# Side-chain replacements in a nanobody designed against an archaeal peptidase A2 domain

Target, a peptidase A2 domain-containing protein from unclassified Candidatus Altiarchaeales: MDMILFPDWNIESFTFDVQIGNEKFIGFVDTGADDTAIKEESYIRTKREPLPVTVDVETLSGVKALPQDIVEIEFLGISRTSRIVISPRKFAPSLEKTGVEVLIGRRHLNKVVITIDSDSGIEISEKSYS

Starting nanobody, numbered sequentially along its chain: DVQLVESGGGLVQPGGSLRLSCAASGRISSSYLFGWFRQAPGKEREFVVAIPWGPGGDDAVSLEGRFTISRDNAKNTVYLQINSLRPEDTAVYYCASEDVGSGKRSSLGRGGAYWGQGTLVTVSS

A model of the two together, with the target as the first chain:
Amino acid sequence: MDMILFPDWNIESFTFDVQIGNEKFIGFVDTGADDTAIKEESYIRTKREPLPVTVDVETLSGVKALPQDIVEIEFLGISRTSRIVISPRKFAPSLEKTGVEVLIGRRHLNKVVITIDSDSGIEISEKSYS
Amino acid sequence: DVQLVESGGGLVQPGGSLRLSCAASGRISSSYLFGWFRQAPGKEREFVVAIPWGPGGDDAVSLEGRFTISRDNAKNTVYLQINSLRPEDTAVYYCASEDVGSGKRSSLGRGGAYWGQGTLVTVSS
């Protein structure tokens, strides 16, 4: 079981390195989102091409059809392969100030345990199997 | 050096259903992506559906809801279920696979992908 600790309760403590292909990005876990999202300009650095099928995503301005891909993401000692959404828009202002490029949603948290502890911070680990 | 063998193609009536199989051999790890493409006569190859092989990747991406994909990891086999078949579904269906792991730049259906020989699906009244 891999265990990652975030002892501080500020937004910068929640940022971390994310690997996609040969490129590194600044990531952030967003358990409120179904889909993992990457900024379009960051996705371009991967030199990948999106799948030829878009996905409808609910936004503040309505439903939008966004490009998608299926990629392996390595982060926090964890590796997960699932779909990502390529977002042409900026993230929330607080996230923009941190330089976040990838929002890790629940699709890349499959079989991951997240523990929130006010004393030890936030821990992320893989679910154990026998 | 992954090898893929499709099966299950045939003649079906409109409105019917068909299940295609793709048996894989060779080394397959959790970072692999499996998918189906199709090519109708006189048309370019078209993406149909894809699914990740390993943990954390249960969600498929499909062209439309009539196509569903599943996997049987014990048999190294991927299945494409096609429901509500239409004449325009007539095509050769290809299984494809590639390693989308860290350090790879390829996308499914591009350089580095493995392809089967195809299986013909004919939908006619």

The site covers target strand residues Q68–E72 and T81–R83, bordered by loops carrying N22, R48, E49, L51–V53, R107 and K111. The nanobody meets it with all three CDR loops and with framework residues F47 and V61.

All structures and binding effects here are computational predictions, not measurements. Each candidate is built on and compared with the template, the best design up to that point.

## CDR2 and CDR3 along the target strands

The first candidate combines D58R in CDR2 with S102L in CDR3. D58 has no stable contact, while S102 hydrogen-bonds to target E72 and E74. Should both be adopted, the target is predicted to be held far more weakly. No reliable binding geometry emerges, and leucine's lack of a hydroxyl for the glutamates may contribute.

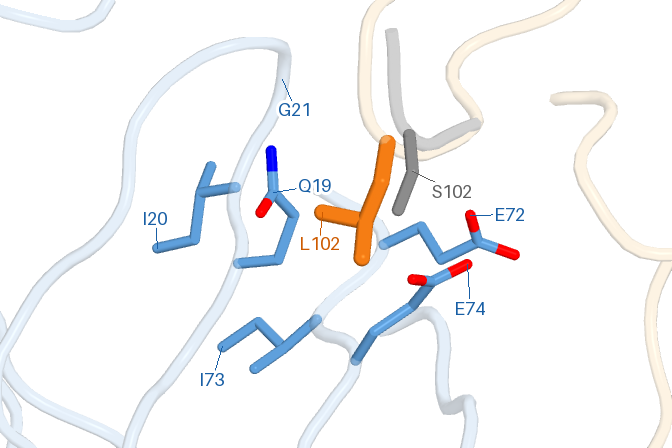
S102L overlaid on the template pose near target E72 and E74, with the old side chain gray, the new one orange and target residues blue. In every panel, a dashed line is a polar contact in that particular model; the description keeps to bonds found in a majority of the models.

P52S and G103L alter a CDR2 proline resting against target T81 and a CDR3 glycine whose backbone bonds to that of target G21. If they are introduced, the computed verdict is severe impairment. The complex is poorly defined, perhaps because both original residues help shape their loops.

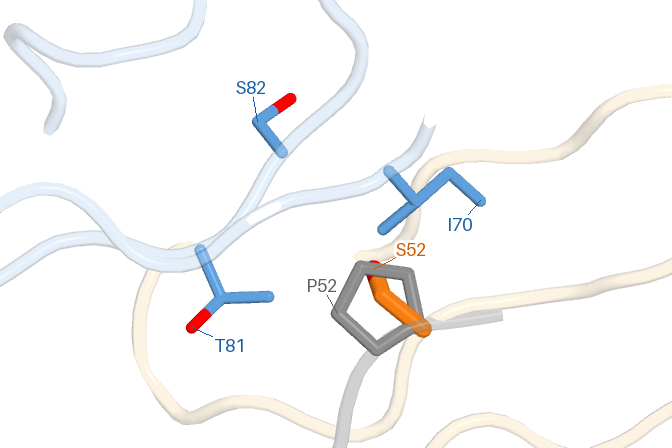
P52S beside target I70, T81 and S82.

D58Q with S102D revisits the unengaged aspartate and the serine bonded to target E72 and E74. In their presence, modelled binding appears greatly diminished. The nanobody's placement is uncertain, and an aspartate facing those glutamates could be repelled.

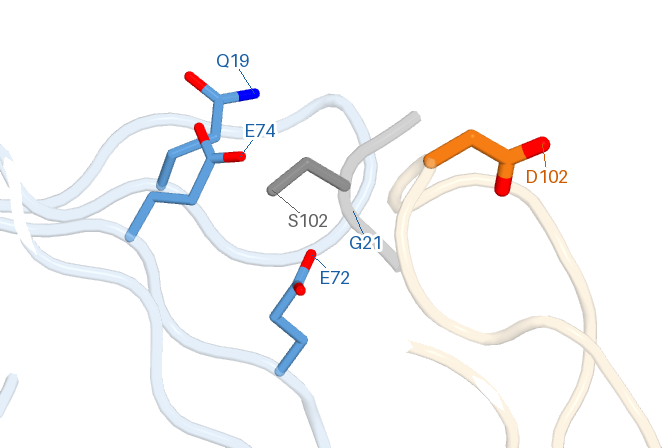
S102D overlaid on the template pose near target E72 and E74.

## The charged rim

P55D replaces a CDR2 proline that grazes target N110, and R105K a CDR3 arginine near the like-charged target K47. Should the pair be adopted, the target is expected to be held more tightly. D55 forms a salt bridge with target K111, K105 only brushes target K47 and R48, and binder R110 settles against target E49. The new charge pair is a plausible cause, though neither replacement is tested alone. Both enter the template.

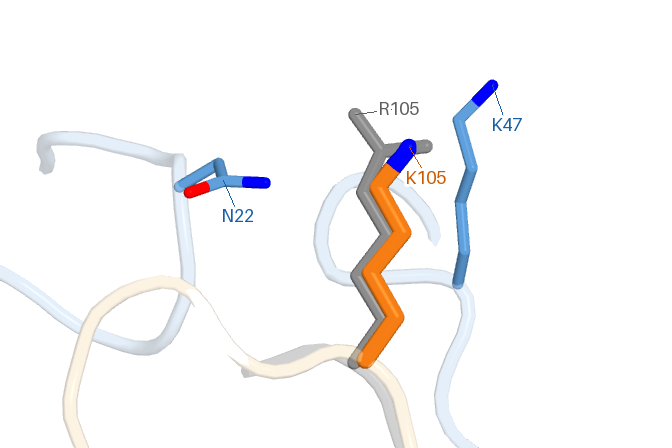
R105K near target N22 and K47.

The next candidate carries S31A, P52A and D58T. S31 in CDR1 skims target E72 and T81, P52 rests on T81, and D58 grazes target R107. If these are introduced, the predicted verdict is impairment. No dependable pose results, and loss of the proline's rigidity is one possible reason.

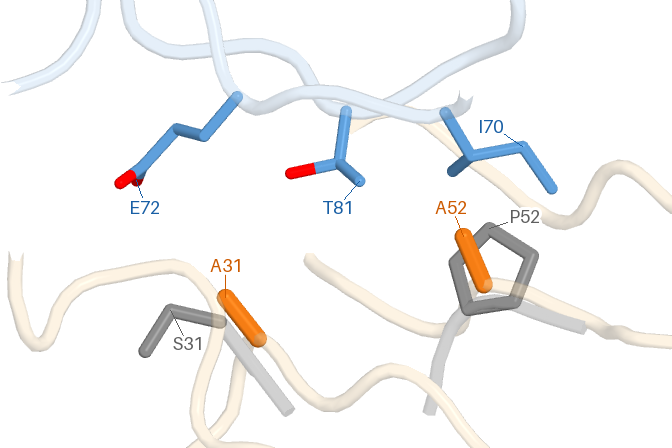
P52A and S31A near target I70, E72 and T81.

D59P, S106I and R110G alter residues that bond to the target: D59 to S82 and R107, S106 through its backbone to R48, and R110 to E49. In their presence, predicted binding appears sharply diminished. The binding mode is unresolved, plausibly because the salt bridges of D59 and R110 are removed together.

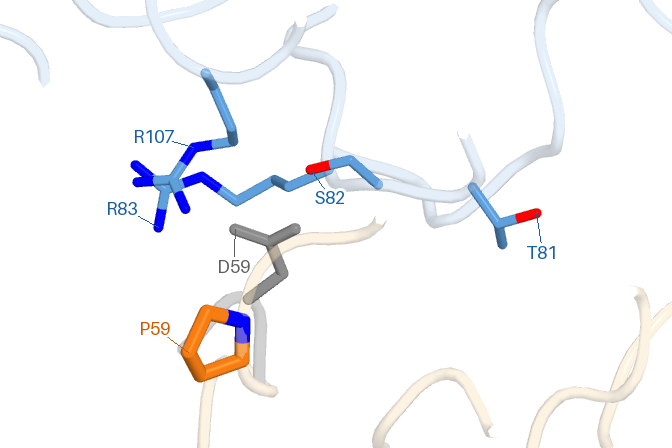
D59P overlaid on the template pose near target S82, R83 and R107.

## CDR1 over the strands

S30R and S31R enlarge serines that lightly touch target T81 and, for S31, E72. Should they be adopted, the target is predicted to be held more weakly. R30 stays marginal and R31 lies against E72 without a salt bridge, so the added charge seems to go unrewarded.

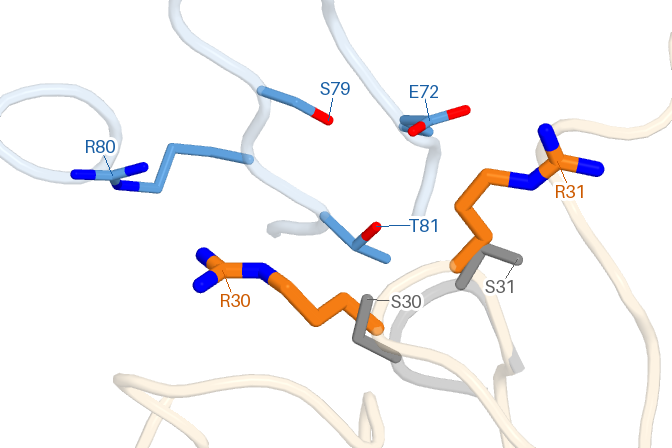
S31R and S30R near target E72 and T81.

L33V shortens a side chain lying against target I70. If it is introduced, the computed verdict is improvement. V33 keeps that contact, while the backbone of binder D58 gains a hydrogen bond to target R107 and binder S107 meets target R48. The smaller residue may let neighboring loops seat more closely. V33 joins the template.

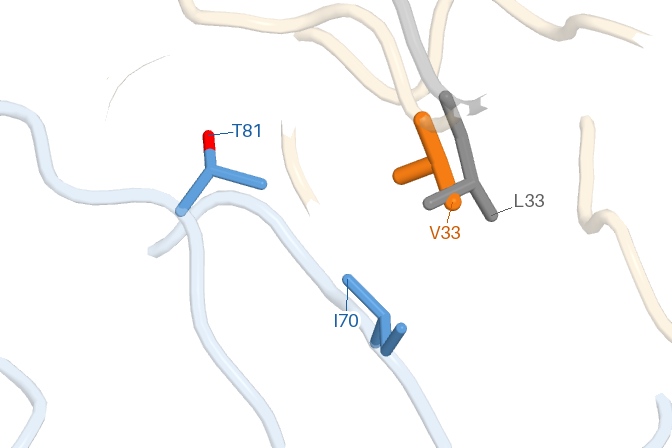
L33V beside target I70 and T81.

## CDR3 beside target V71

V100I and S102N change a valine resting on target V71 and the serine bonded to target E72. In their presence, modelled binding appears diminished. I100 additionally reaches target I70. N102 bonds to the backbone of target G21 but holds E72 only through its own backbone, possibly a poor exchange.

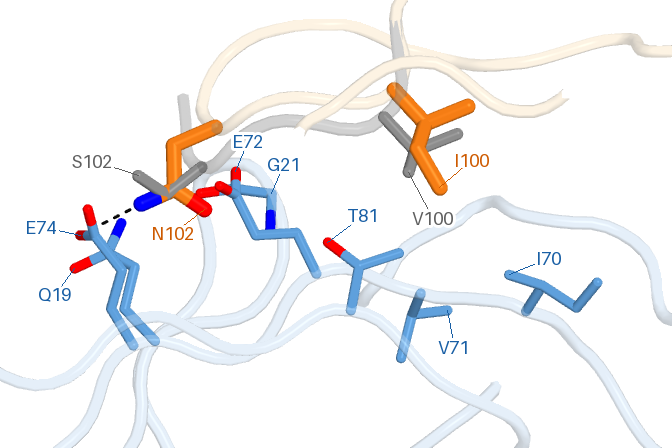
S102N and V100I near target G21, I70, V71 and E72.

V100F alone puts a ring in place of the valine on target V71. Should it be adopted, the target is expected to be held much more weakly. F100 lies against target R48 and I70 instead, and binder S107 loses R48, although D55 gains contact with target K111. The ring seems to fit poorly in this template.

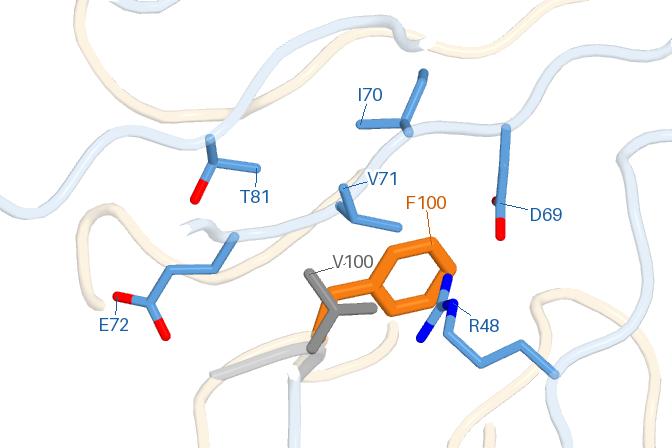
V100F among target R48, I70 and V71.

S31G, V33I and V100I change residues that respectively skim target E72 and T81, contact I70 and contact V71. If all are introduced, the predicted verdict is severe impairment. G31 disengages, I33 stays on I70, and I100 touches I70 and V71. Hydrogen bonds from binder D58, S102 and G103 disappear, suggesting that extra bulk around I70 displaces the loops.

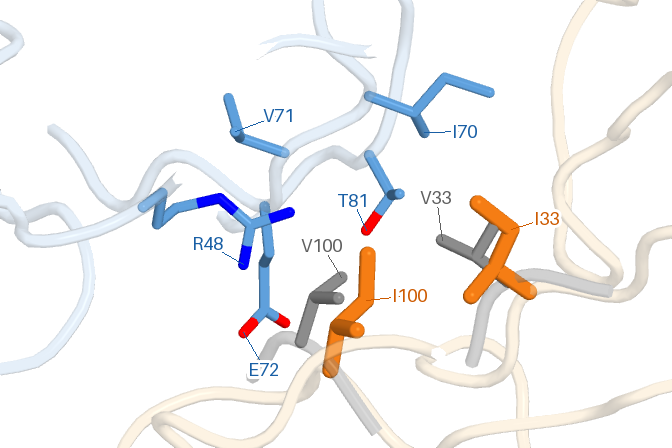
V100I and V33I around target I70 and V71.

## CDR3 and the target R48–P52 loop

S107K replaces a serine that lies against target R48 and bonds to the backbone of target E49. In its presence, computed binding appears diminished. K107 makes no lasting contact, and binder S102 and G103 lose hydrogen bonds to target E72 and G21. Repulsion from R48 may be responsible.

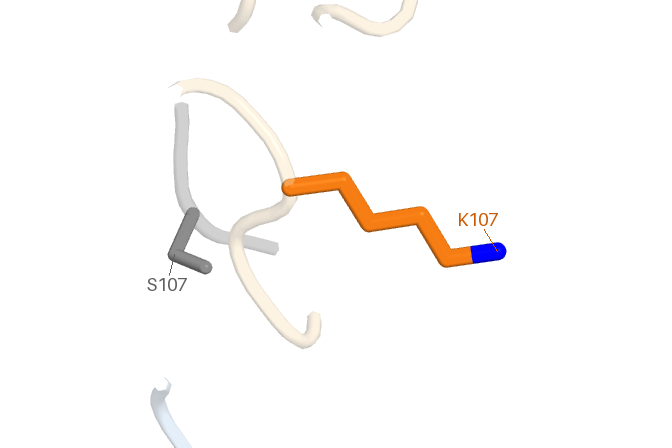
S107K with the old binder overlaid on the new pose, and no target residue near enough to draw.

D58Q and G109K alter an aspartate now salt-bridged and backbone-bonded to target R107, and a glycine skirting target E49–L51. Should both be adopted, the target is predicted to be held more weakly. Q58 disengages, K109 remains peripheral, and binder S107 loses target R48 and E49. Either the missing acid or a less flexible CDR3 could explain this.

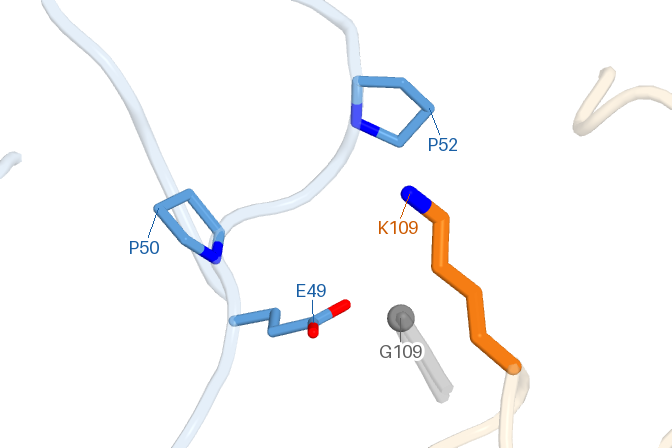
G109K near target E49, P50 and P52, with the old binder overlaid on the new pose.

V100Y replaces the valine on target V71 with a hydroxyl-bearing ring. If it is introduced, the modelled verdict is severe impairment. No trustworthy arrangement is found, which again suggests that this template accommodates a ring poorly.

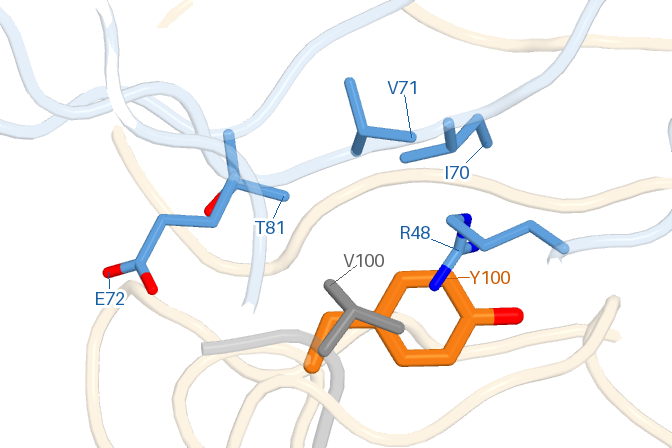
V100Y near target R48, I70 and V71.

V33T, G109E and R110E change the valine on target I70, the glycine skirting target E49–L51, and an arginine that lies against E49 and bonds to the backbone of target K47. In their presence, predicted binding appears greatly diminished. T33 retains I70, but neither glutamate engages, perhaps because E49 repels them. Binder E98 gains a salt bridge to target R48, while D58 and S106 lose backbone hydrogen bonds.

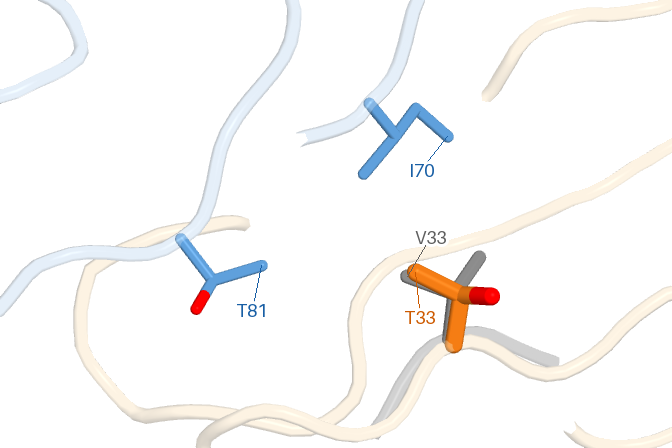
V33T beside target I70 and T81.

## The surface between target R48 and T81

Y32H, V100F and S107Q alter an unengaged CDR1 tyrosine, the valine on target V71, and the serine against target R48 and E49. Should all be adopted, the target is expected to be held more tightly. H32 remains unengaged, Q107 preserves the serine's contacts, and F100 spans target R48, V71 and E72. Binder S31 bonds to E72 and E98 pairs with R48, while S102 and G103 lose their hydrogen bonds. Since V100F alone fares badly, its companions probably let the ring sit differently. All three enter the template.

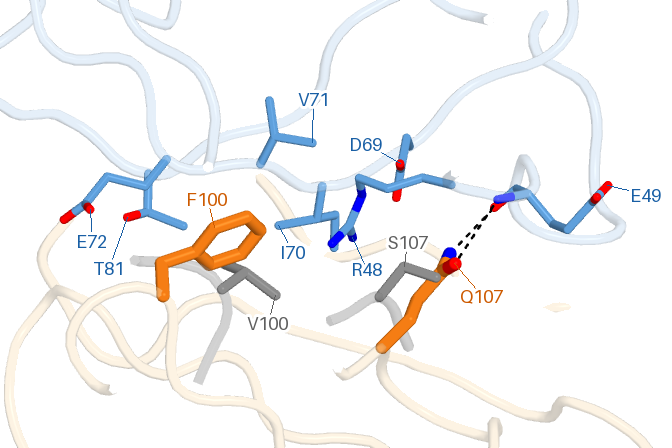
V100F and S107Q near target R48, E49, V71 and E72.

The following candidate combines I51W, D59V and F100L. I51 grazes target I70, D59 bonds to target S82 and R107, and F100 covers target R48, V71 and E72. If these are introduced, the computed verdict is severe impairment. W51 stays marginal, V59 lies against target R83 and R107, and L100 shifts to I70 and V71. The polar bonds of binder D59, S31 and E98 vanish, apparently outweighing new ones from G101 and R110.

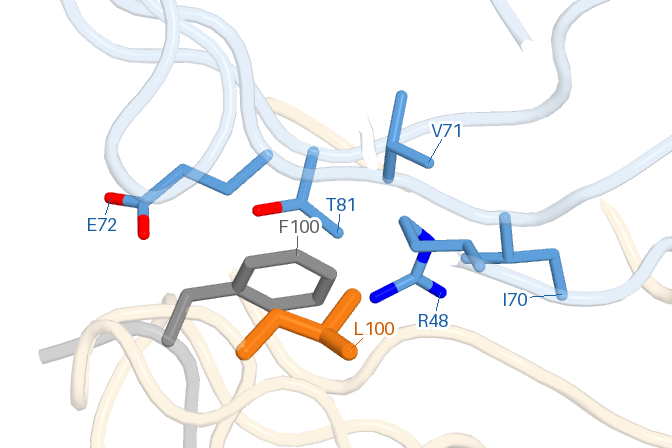
F100L among target R48, I70, V71 and E72.

P52S and E98K replace the proline on target I70 and T81 and the glutamate paired with target R48. In their presence, modelled binding appears sharply diminished. The docking is unreliable. Lysine may be repelled by R48, and serine may loosen CDR2.

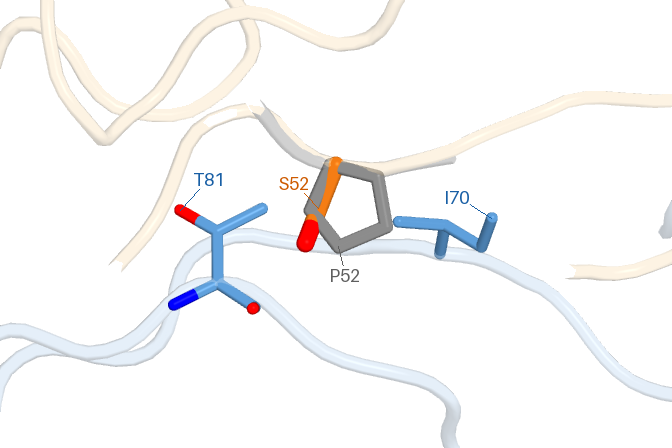
P52S overlaid on the template pose near target I70 and T81.

## The assembled interface

The best design carries Y32H, L33V, P55D, V100F, R105K and S107Q. It is predicted to bind far better than the starting nanobody, with a confidently modelled interface.

Its sequence: DVQLVESGGGLVQPGGSLRLSCAASGRISSSHVFGWFRQAPGKEREFVVAIPWGDGGDDAVSLEGRFTISRDNAKNTVYLQINSLRPEDTAVYYCASEDFGSGKKSQLGRGGAYWGQGTLVTVSS

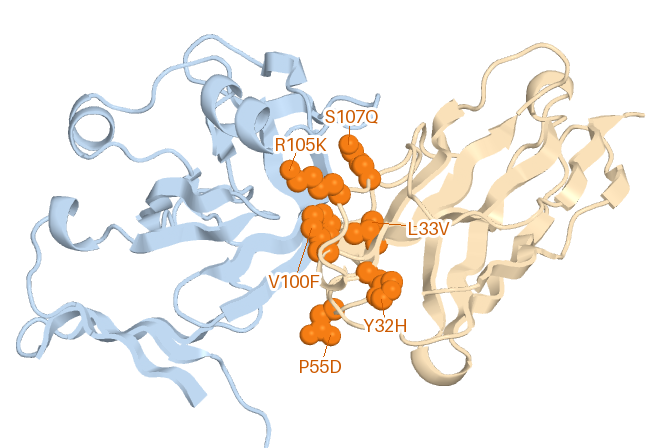
The final complex, with the target pale blue, the binder pale orange and side chains that differ from the start as orange spheres.

The predictions favor a compact hydrophobic center. Binder V33 and P52 cover target I70, with valine preferred to leucine at 33. Framework F47 and V61, never varied, cover target L51 and its neighbors. F100 over target V71 is favored only in the company of H32 and Q107.

Around this center, they favor acids facing the target's basic residues: D55 at K111, D58 and D59 at R107, and E98 at R48. Neutral polar side chains suit position 31, facing target E72, and position 107, facing the backbone of target E49, while binder R110 lies against that glutamate.

The changes to avoid are a lone aromatic replacement at 100, lysine at 107, and paired arginines at 30 and 31. Candidates that replace binder P52, D58, D59, E98, S102 or R110 are also predicted to bind less well, although each carries other replacements that may share the blame.